# Side-chain replacements in a minibinder for a Cytophagales sorting-domain protein

The target was a secretion system C-terminal sorting domain-containing protein from Cytophagales, and the sequence used may represent one domain of it. The site combined a largely hydrophobic N-terminal helix with a set of strands and an adjoining loop.

Target sequence: MYNKLIILTFALFLSMTAMAQEVNTNVVSAETSFYNSSVDLNKNRIEIYPNPAVEYVVVQINNSTLENAEFELHSLIGNEIKIDAENLGNGRYKIPVKNYATGYYFVVVKDEATRFKKAFRFLKN

The starting binder had 68 residues and three helices.

Starting sequence: MPPEAERAVQERLRYMRSIVHGDLDEDVKMQMLMSFLLDIVEILRREGTPEDQERVKREVLAVLREGQ

Here is the predicted structure of the unmutated complex.
């Protein structure tokens, strides 16, 4: 794992020092494709809002192919907080966060049946 | 680089270090680390000199190597 991130770090910083704005755009685009390589382009497109969050976050899964979507909340130090997301319909799920400390958190959206696992960052105010 | 931008970079390095030493599943760790790495790159693109970019690159690599 860390070898891939180290290589990516060199590539990103080299792009900045080698300079063309177009090159930087291509690196960001390639990294985006890598991040999403496990899903088809328009399937399982996920949005997290509001960000920053105060009382809740909504996970919106567009064009979902997930069979049994599950949600986890993680702090930066890795503490998993098992949660029950409220199904709002139309691929939207509500996660209450009012009682959590201010800081960054990650929502992990996973589905064992389709081998889907993605993490999404938000800031809790 | 402006002091506010330097603080934002150093915060993200601190977050990455916490993730590196945490107990998260490797796939989740990679995604979390990438998220903050991209923030750092964007801050440097907007606010950093070439010297800032080289220094911070070394700092990022040092954090990632702590996980190896």
């Amino acid at each position: 794992m860390y070898n891939k991130l180290i290589i990516l770090t060199f590539a990103l910083f080299l792009s900045m020092t080698a300079m063309a704005q177009e090159v930087n755009t291509n690196v960001v685009s390639a990294e985006t494709s890598f991040y999403n390589s496990s899903v088809d382009l328009n399937k399982n497109r996920i949005e997290i809002y509001p960000n920053p969050a105060v009382e809740y976050v909504v996970v919106q899964i567009n064009n979902s192919t997930l069979e049994n979507a599950e949600f986890e909340l993680h702090s930066l130090i890795g503490n998993e907080i098992k949660i029950d997301a409220e199904n709002l319909g139309n691929g939207r799920y509500k996660i209450p966060v009012k009682n959590y400390a201010t800081g960054y958190y990650f929502v992990v959206v996973k589905d064992e049946a389709t081998r889907f696992k993605k993490a999404f960052r938000f800031l809790k105010n | 680089m402006p002091p506010e931008a330097e603080r934002a970079v150093q915060e993200r390095l601190r977050y990455m270090r916490s993730i590196v030493h945490g107990d998260l599943d490797e796939d989740v760790k990679m995604q979390m680390l990438m998220s903050f790495l991209l923030d750092i790159v964007e801050i440097l693109r907007r606010e950093g000199t070439p010297e800032d970019q080289e220094r911070v690159k070394r700092e990022v690599l040092a954090v990632l190597r702590e996980g190896q």

All structures and binding outcomes described here are computed predictions, with no affinity measurements behind them. Each mutant was built on the working design, meaning the best design up to that point, and compared with it. Replacements always refer to the binder.

## The interface rim and the central aromatic contact

The first mutant combined p.Arg12Ile in helix 1 with p.Gln68Arg at the C terminus. Arg12 had hydrogen-bonded to target Tyr104, while Gln68 had rested against target Tyr2 and hydrogen-bonded to Asn3. The pair was predicted to make a looser binder. Ile12 found no stable partner and Arg68 only grazed Tyr2, so the loss of either hydrogen bond may have contributed.

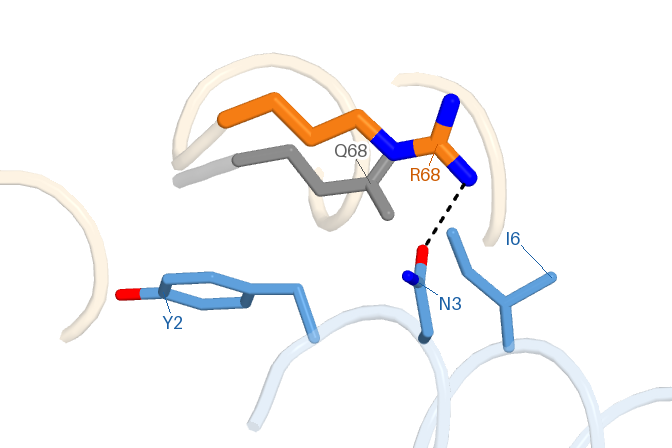
Binder p.Gln68Arg beside target Tyr2, Asn3 and Ile6, with the old side chain in gray, the new one in orange and target residues in blue. Here and below, any dashes link polar atoms that lie close in one sampled model; the text counts only contacts that most of the models share.

Another mutant carried p.Asp25Glu, p.Val41Leu and p.Val60His. Loop residue Asp25 had formed a salt bridge with target Lys117, Val41 in helix 2 had contacted target Leu12, Phe13 and Met16, and Val60 in helix 3 had touched target Thr9. The set was a neutral change for modelled binding and was not kept. Glu25 and Leu41 retained their partners, as suited conservative replacements, and His60 added a hydrogen bond to Thr9 without evident net benefit.

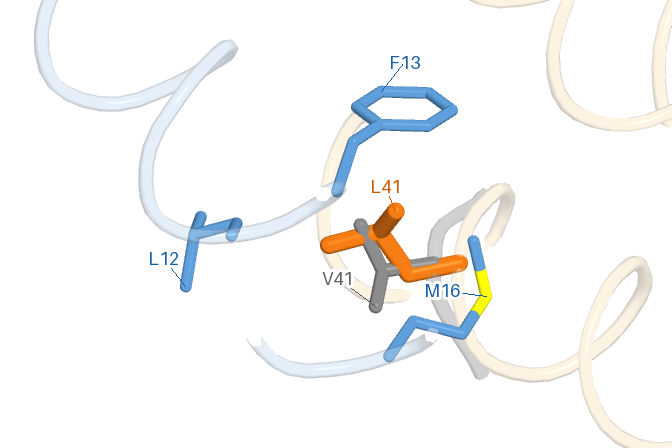
Binder p.Val41Leu with target Leu12, Phe13 and Met16.

The replacement p.Phe36Gln altered a helix 2 residue that had sat against target Leu76, Tyr104, Phe106 and Arg121. It shifted predicted binding very unfavorably, and the complex could no longer be modelled reliably. A flexible amide was probably a poor substitute for a broad ring among these mostly nonpolar and aromatic neighbors.

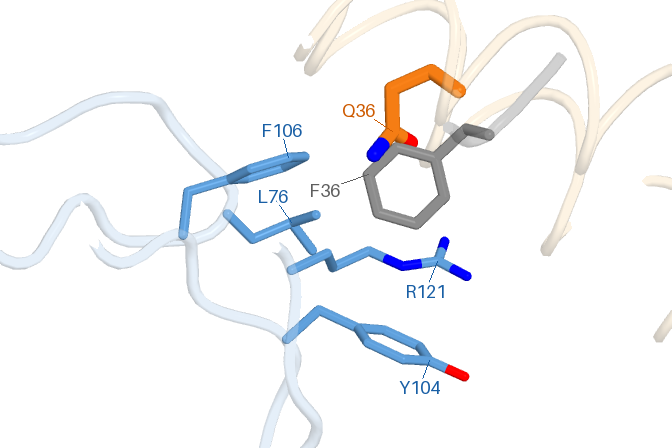
Binder p.Phe36Gln with target Leu76, Tyr104, Phe106 and Arg121.

In helix 3, p.Lys57Gln replaced a lysine lying against target Phe13. The model returned essentially unaltered binding, and the working design stood. Gln57 also met Phe13, suggesting that this contact used the side chain's carbon atoms and did not need the charge.

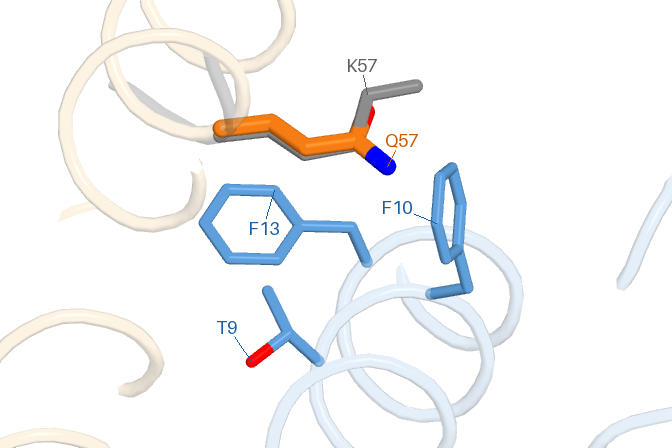
Binder p.Lys57Gln with target Thr9, Phe10 and Phe13.

Near the start of helix 2, p.Lys29Arg changed a residue touching target Met1. With it in place, predicted binding stayed level, so lysine was retained. Arg29 instead contacted and hydrogen-bonded to target Tyr2, apparently trading one peripheral contact for another of similar value.

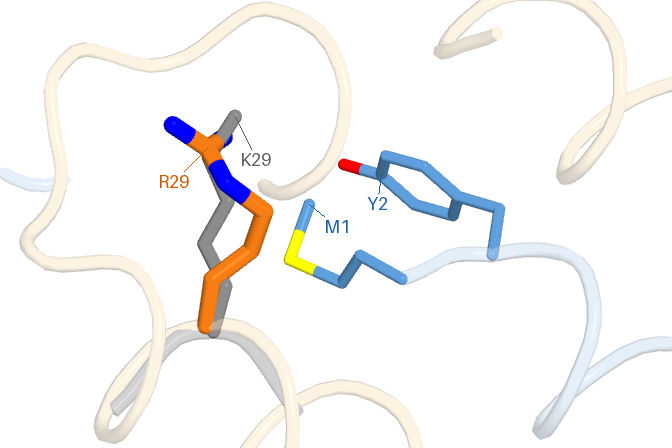
Binder p.Lys29Arg with target Met1 and Tyr2.

## Helix 2 and the neighboring loop

The pair p.Phe36Met and p.Leu44Arg removed the ring facing target Leu76, Tyr104, Phe106 and Arg121, along with a leucine facing target Phe13 and Met16. The mutant was predicted to bind more loosely. Met36 reached only Arg121, and Arg44 exchanged its nonpolar contacts for a hydrogen bond to target Thr17. The binder also shifted, bringing its Arg12 near the like-charged target Arg121. Reduced hydrophobic coverage at either position could have been responsible.

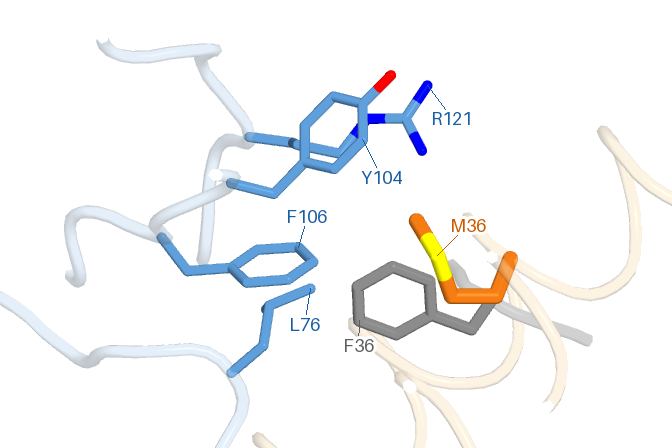
Binder p.Phe36Met with target Leu76, Tyr104, Phe106 and Arg121.

The replacements p.Asp23Glu, p.Met32Leu and p.Leu61Ala came together. Asp23 in the loop had only brushed target Ile77, Met32 in helix 2 had contacted target Leu76 and Phe106, and Leu61 in helix 3 had covered target Ile6, Thr9 and Phe10. The combination was a setback for predicted binding and gave no dependable binding geometry. Alanine's short reach or leucine's branching may have spoiled the fit, but neither was tested alone.

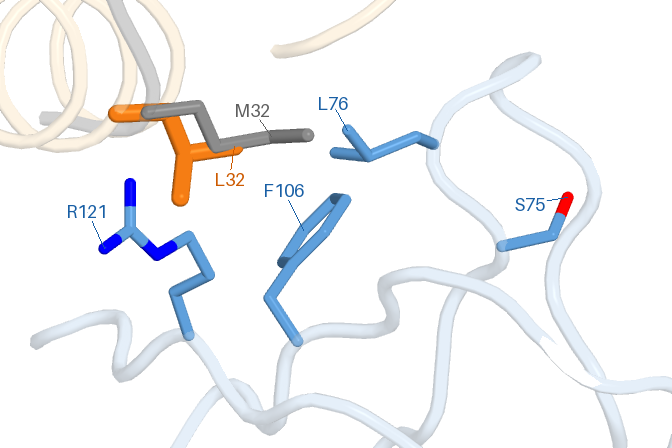
Binder p.Met32Leu with target Ser75, Leu76, Phe106 and Arg121.

Helix 2 then received p.Gln31Ser, p.Leu37Arg and p.Leu38Phe. Gln31 had lain against target Lys118 and Ala119, hydrogen-bonding to the latter's backbone, and both leucines had touched target Leu12. The set left computed binding about where it was and was not adopted. Ser31 preserved the hydrogen bond, but Arg37 and Phe38 made no lasting contacts and the binder moved. The leucine contacts thus appeared dispensable in this combination.

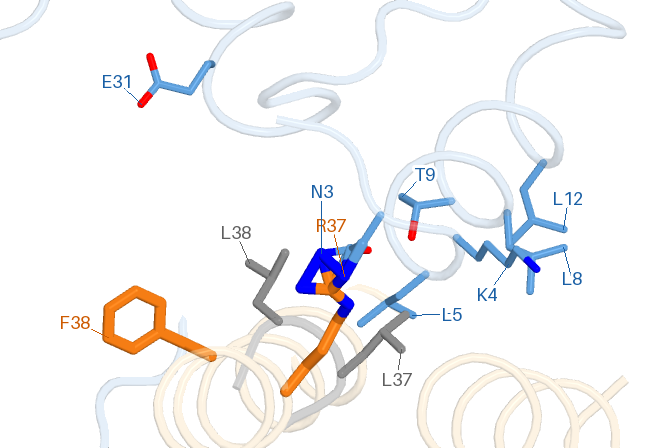
Binder p.Leu37Arg and p.Leu38Phe with target Asn3, Lys4, Leu5, Leu8, Thr9, Leu12 and Glu31.

On its own, p.Gln31Met changed the same glutamine beside target Lys118 and Ala119. The model indicated improved binding, and this mutant became the working design. Met31 kept both neighbors but gave up the backbone hydrogen bond. Nearby, binder Asp27 came against target Lys117 as Asp25 lost its salt bridge. A flexible nonpolar chain may have fitted the alanine and the lysine's carbon chain well enough to outweigh the lost bond.

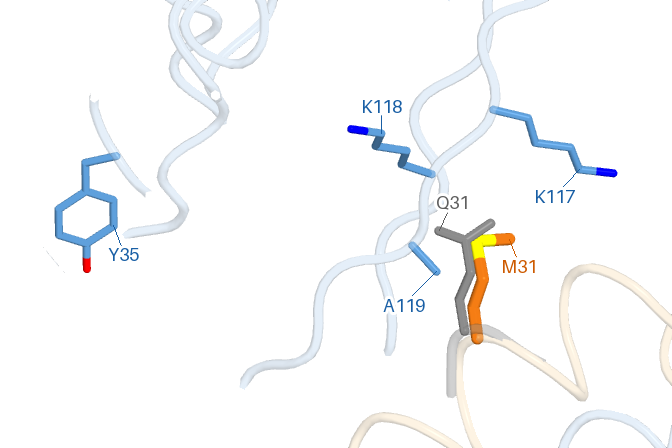
Binder p.Gln31Met with target Tyr35, Lys117, Lys118 and Ala119.

A further mutant joined p.Leu24Asn, p.Leu33Gly and p.Phe36Leu. Loop residue Leu24 had touched target His74 and Gly78, Leu33 had met target Leu5, and Phe36 had occupied its aromatic patch. Predicted binding fell sharply. Asn24 hydrogen-bonded to His74 and to the backbone of target Ser75 and Leu76, but Gly33 scarcely reached Leu5 and Leu36 retained only target Arg121. The lost packing, perhaps compounded by glycine's tendency to destabilize helices, probably outweighed the new bonds.

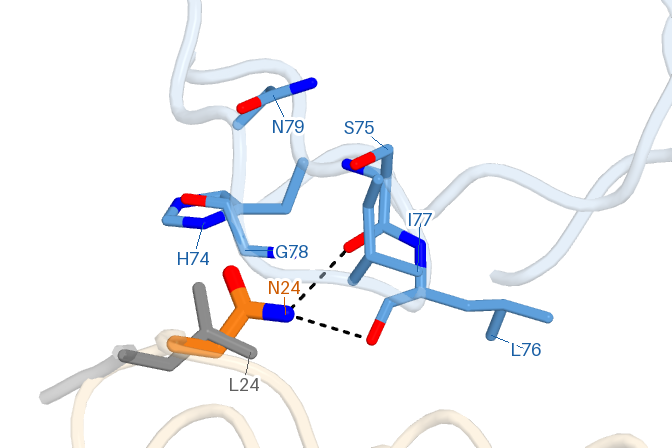
Binder p.Leu24Asn with target His74, Ser75, Leu76, Ile77, Gly78 and Asn79.

## Contacts with the strand face and the target's N terminus

In helix 1, p.Arg12Lys replaced an arginine that made only glancing contact with target Tyr104 in this working design. The prediction was a looser binder. Lys12 nevertheless hydrogen-bonded to Tyr104, and binder Asp25 regained its salt bridge, while binder Met32 lost target Leu76. These contacts did not clearly explain the decline.

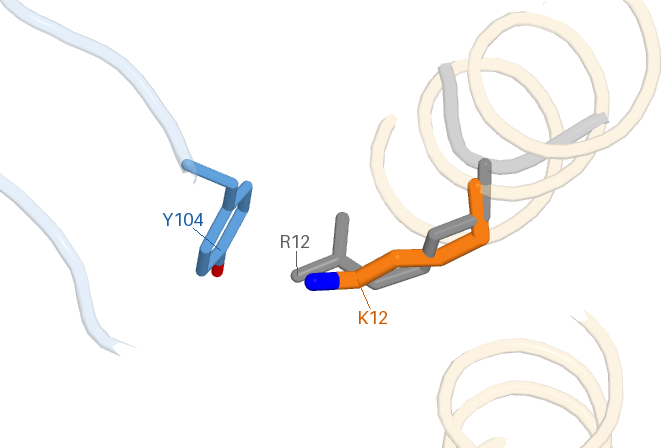
Binder p.Arg12Lys with target Tyr104.

The replacements p.Glu26Arg, p.Met30Arg and p.Asp39Ser all lay in helix 2. Glu26 had touched target Met1, Met30 had spanned target Met1, Lys4 and Leu5, and Asp39 had formed a salt bridge with target Arg121. Together they were a major setback for modelled binding. Both arginines contacted only Met1, Ser39 hardly reached Arg121, and binder Asp27 lost a salt bridge to target Lys117. Removing two acids and adding two bases probably suited this lysine- and arginine-bearing site poorly, although reduced packing at position 30 could also have mattered.

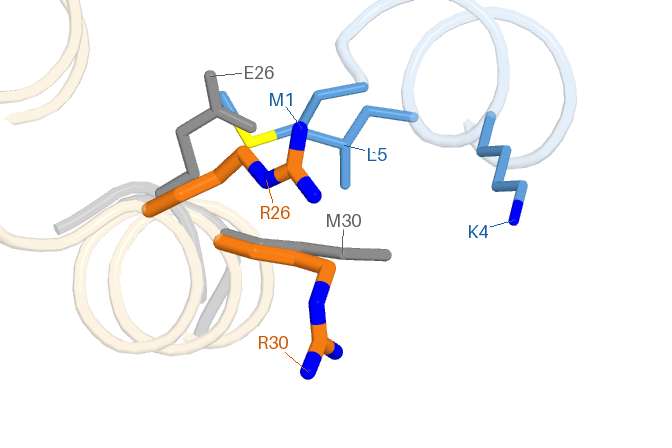
Binder p.Met30Arg and p.Glu26Arg with target Met1, Lys4 and Leu5.

Three hydrophobic side chains were made smaller by p.Val20Ala, p.Phe36Leu and p.Leu44Val. Val20 in helix 1 had contacted target Tyr2, Phe36 the patch around target Phe106, and Leu44 target Phe13 and Met16. Computed binding shifted very unfavorably, and no trustworthy complex emerged. The individual effects could not be separated, but the result agreed with the other mutants lacking Phe36.

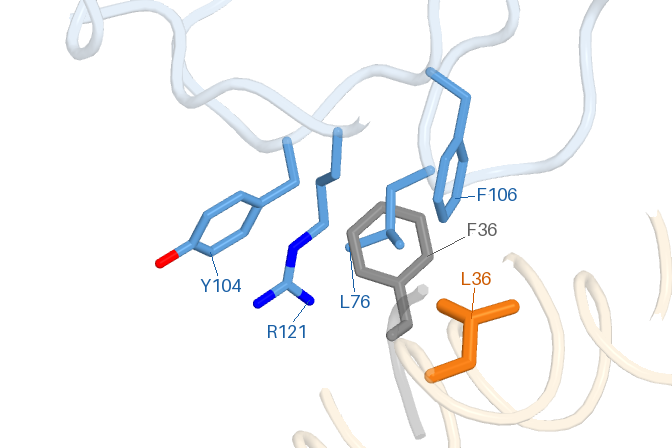
Binder p.Phe36Leu with target Leu76, Tyr104, Phe106 and Arg121.

## The binder loop and contacts along the target helix

One mutant combined p.Leu24Asp in the loop with p.Gln53Met and p.Lys57Met in helix 3. Leu24 had lain beside target His74 and Gly78, Gln53 against target Met16, and Lys57 against target Phe10 and Phe13. The model showed greatly improved binding, and all three replacements entered the working design. Asp24 hydrogen-bonded to His74 while staying beside Gly78, Met53 reached both Phe13 and Met16, and Met57 kept both phenylalanines. Methionines plausibly matched this oily surface better than polar side chains, and aspartate gave the histidine a polar partner, but no single replacement could be credited.

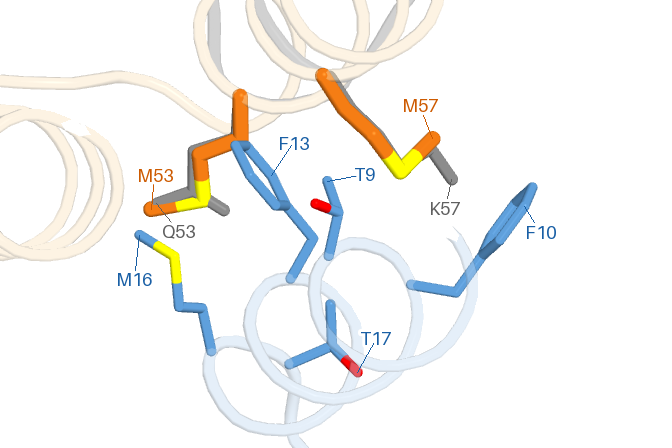
Binder p.Lys57Met and p.Gln53Met with target Thr9, Phe10, Phe13, Met16 and Thr17.

The replacement p.Leu37Asn affected a helix 2 residue that now contacted target Thr9 and Leu12. Predicted binding held level, and leucine was kept. Asn37 lost Leu12 but hydrogen-bonded to Thr9, whose hydroxyl may have allowed a polar residue in this otherwise hydrophobic region.

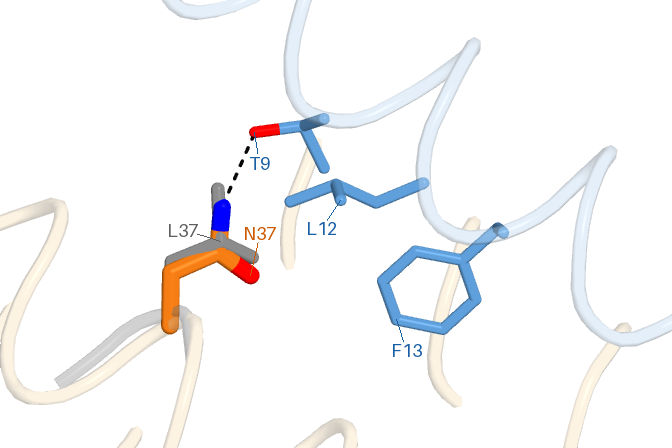
Binder p.Leu37Asn with target Thr9, Leu12 and Phe13.

Two tyrosines were introduced by p.Asp23Tyr and p.Leu61Tyr. Asp23 had lightly touched target Gly78, and Leu61 had fitted against target Ile6, Thr9 and Phe10. The pair was expected to make a much looser binder. Tyr23 contacted Gly78 and hydrogen-bonded to target His74, but Tyr61 had no consistent partner, the binder shifted, and its Asp24 lost the bond to His74. Tyrosine may have been too bulky at position 61, or position 23 may have displaced its neighbor.

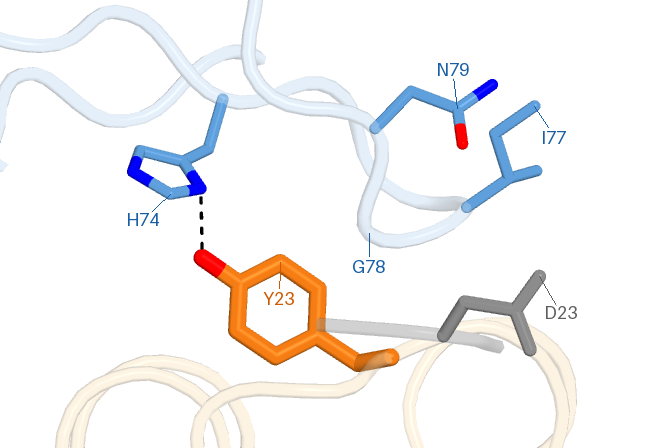
Binder p.Asp23Tyr with target His74, Ile77, Gly78 and Asn79.

Around the junction of the loop and helix 2, p.Asp24Ser and p.Glu26Asp shortened two side chains. Asp24 had hydrogen-bonded to target His74 and touched Gly78, and Glu26 had contacted target Met1. The pair was an improvement for predicted binding and was carried forward. Ser24 kept the His74 bond, Asp26 stayed against Met1, and binder Asp23 gained a backbone-to-backbone hydrogen bond with target Ile77. The smaller residues may have let the loop settle against the target, although helix 1 lost two hydrogen bonds.

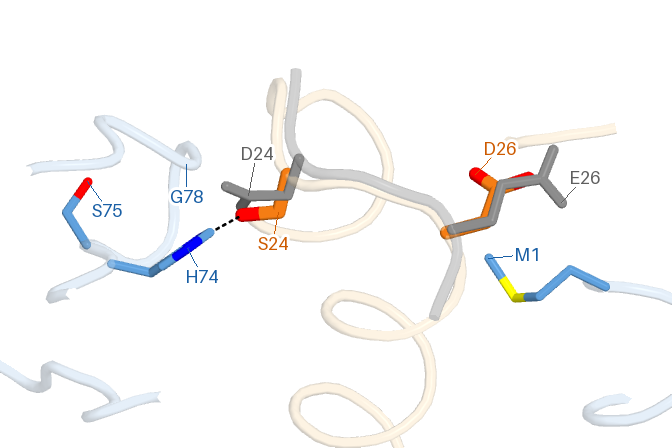
Binder p.Asp24Ser and p.Glu26Asp with target Met1, His74, Ser75 and Gly78.

Aromatic rings were placed in helices 2 and 3 by p.Leu37Tyr and p.Leu64Phe. Leu37 had touched target Thr9 and Leu12, and Leu64 target Leu5 and Ile6. The pair left modelled binding essentially unchanged and was not retained. Tyr37 kept only Thr9, Phe64 lay against target Thr9 and Phe13, and binder Leu44 lost its contacts. The extra bulk seemed to redistribute the packing without improving it.

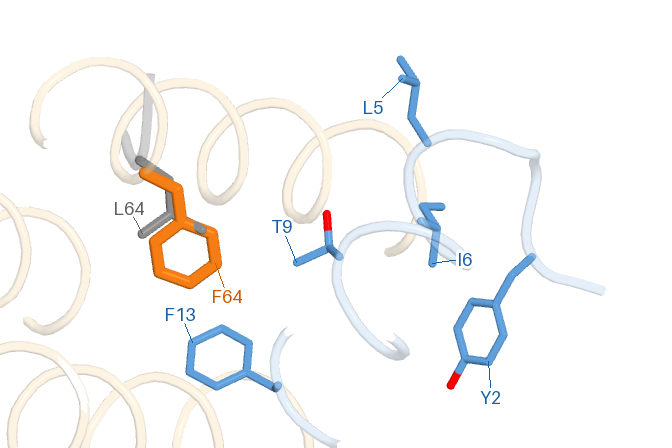
Binder p.Leu64Phe with target Tyr2, Leu5, Ile6, Thr9 and Phe13.

## The assembled interface

The best design carried p.Leu24Ser, p.Glu26Asp, p.Gln31Met, p.Gln53Met and p.Lys57Met. It was predicted to bind far better than the starting design, with a confidently modelled interface.

Final sequence: MPPEAERAVQERLRYMRSIVHGDSDDDVKMMMLMSFLLDIVEILRREGTPEDMERVMREVLAVLREGQ

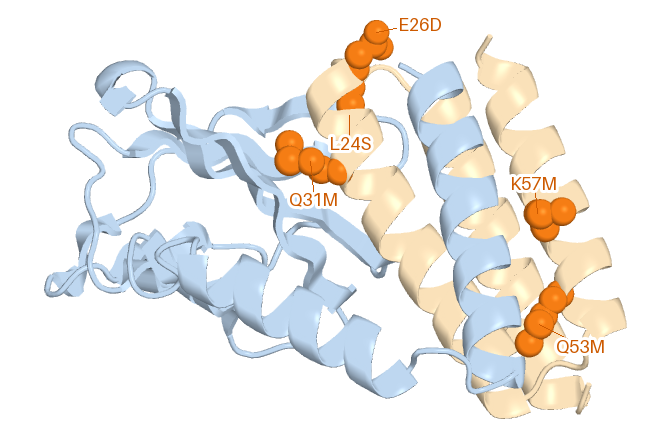
The whole final complex, with the target in pale blue, the binder in pale orange and side chains differing from the start as orange spheres.

On the strand face, the predictions favored phenylalanine at binder position 36, against target Leu76, Tyr104, Phe106 and Arg121, supported by binder Tyr15, Ile19 and Met32. Every mutant with glutamine, methionine or leucine at 36 was predicted to bind worse, although only glutamine was tested alone. Methionine was preferred to glutamine at binder position 31, the only gain traced to a single replacement. Binder Asp27 and Asp39 supplied acidic partners for target Lys117 and Arg121, and a small polar residue at binder position 24 suited target His74.

Along the target helix, the predictions favored flexible nonpolar side chains: methionines at binder positions 53 and 57 over target Phe10, Phe13 and Met16, together with the original binder Met30, Leu33, Leu44 and Leu61. Binder positions 29 and 37 were more permissive. The models argued against losing the ring at 36 or the arginine at 12 and, on evidence from combined replacements, against shrinking the hydrophobic contacts, placing alanine or tyrosine at 61, or making helix 2 more positive. An added hydrogen bond was not by itself a sign of tighter predicted binding.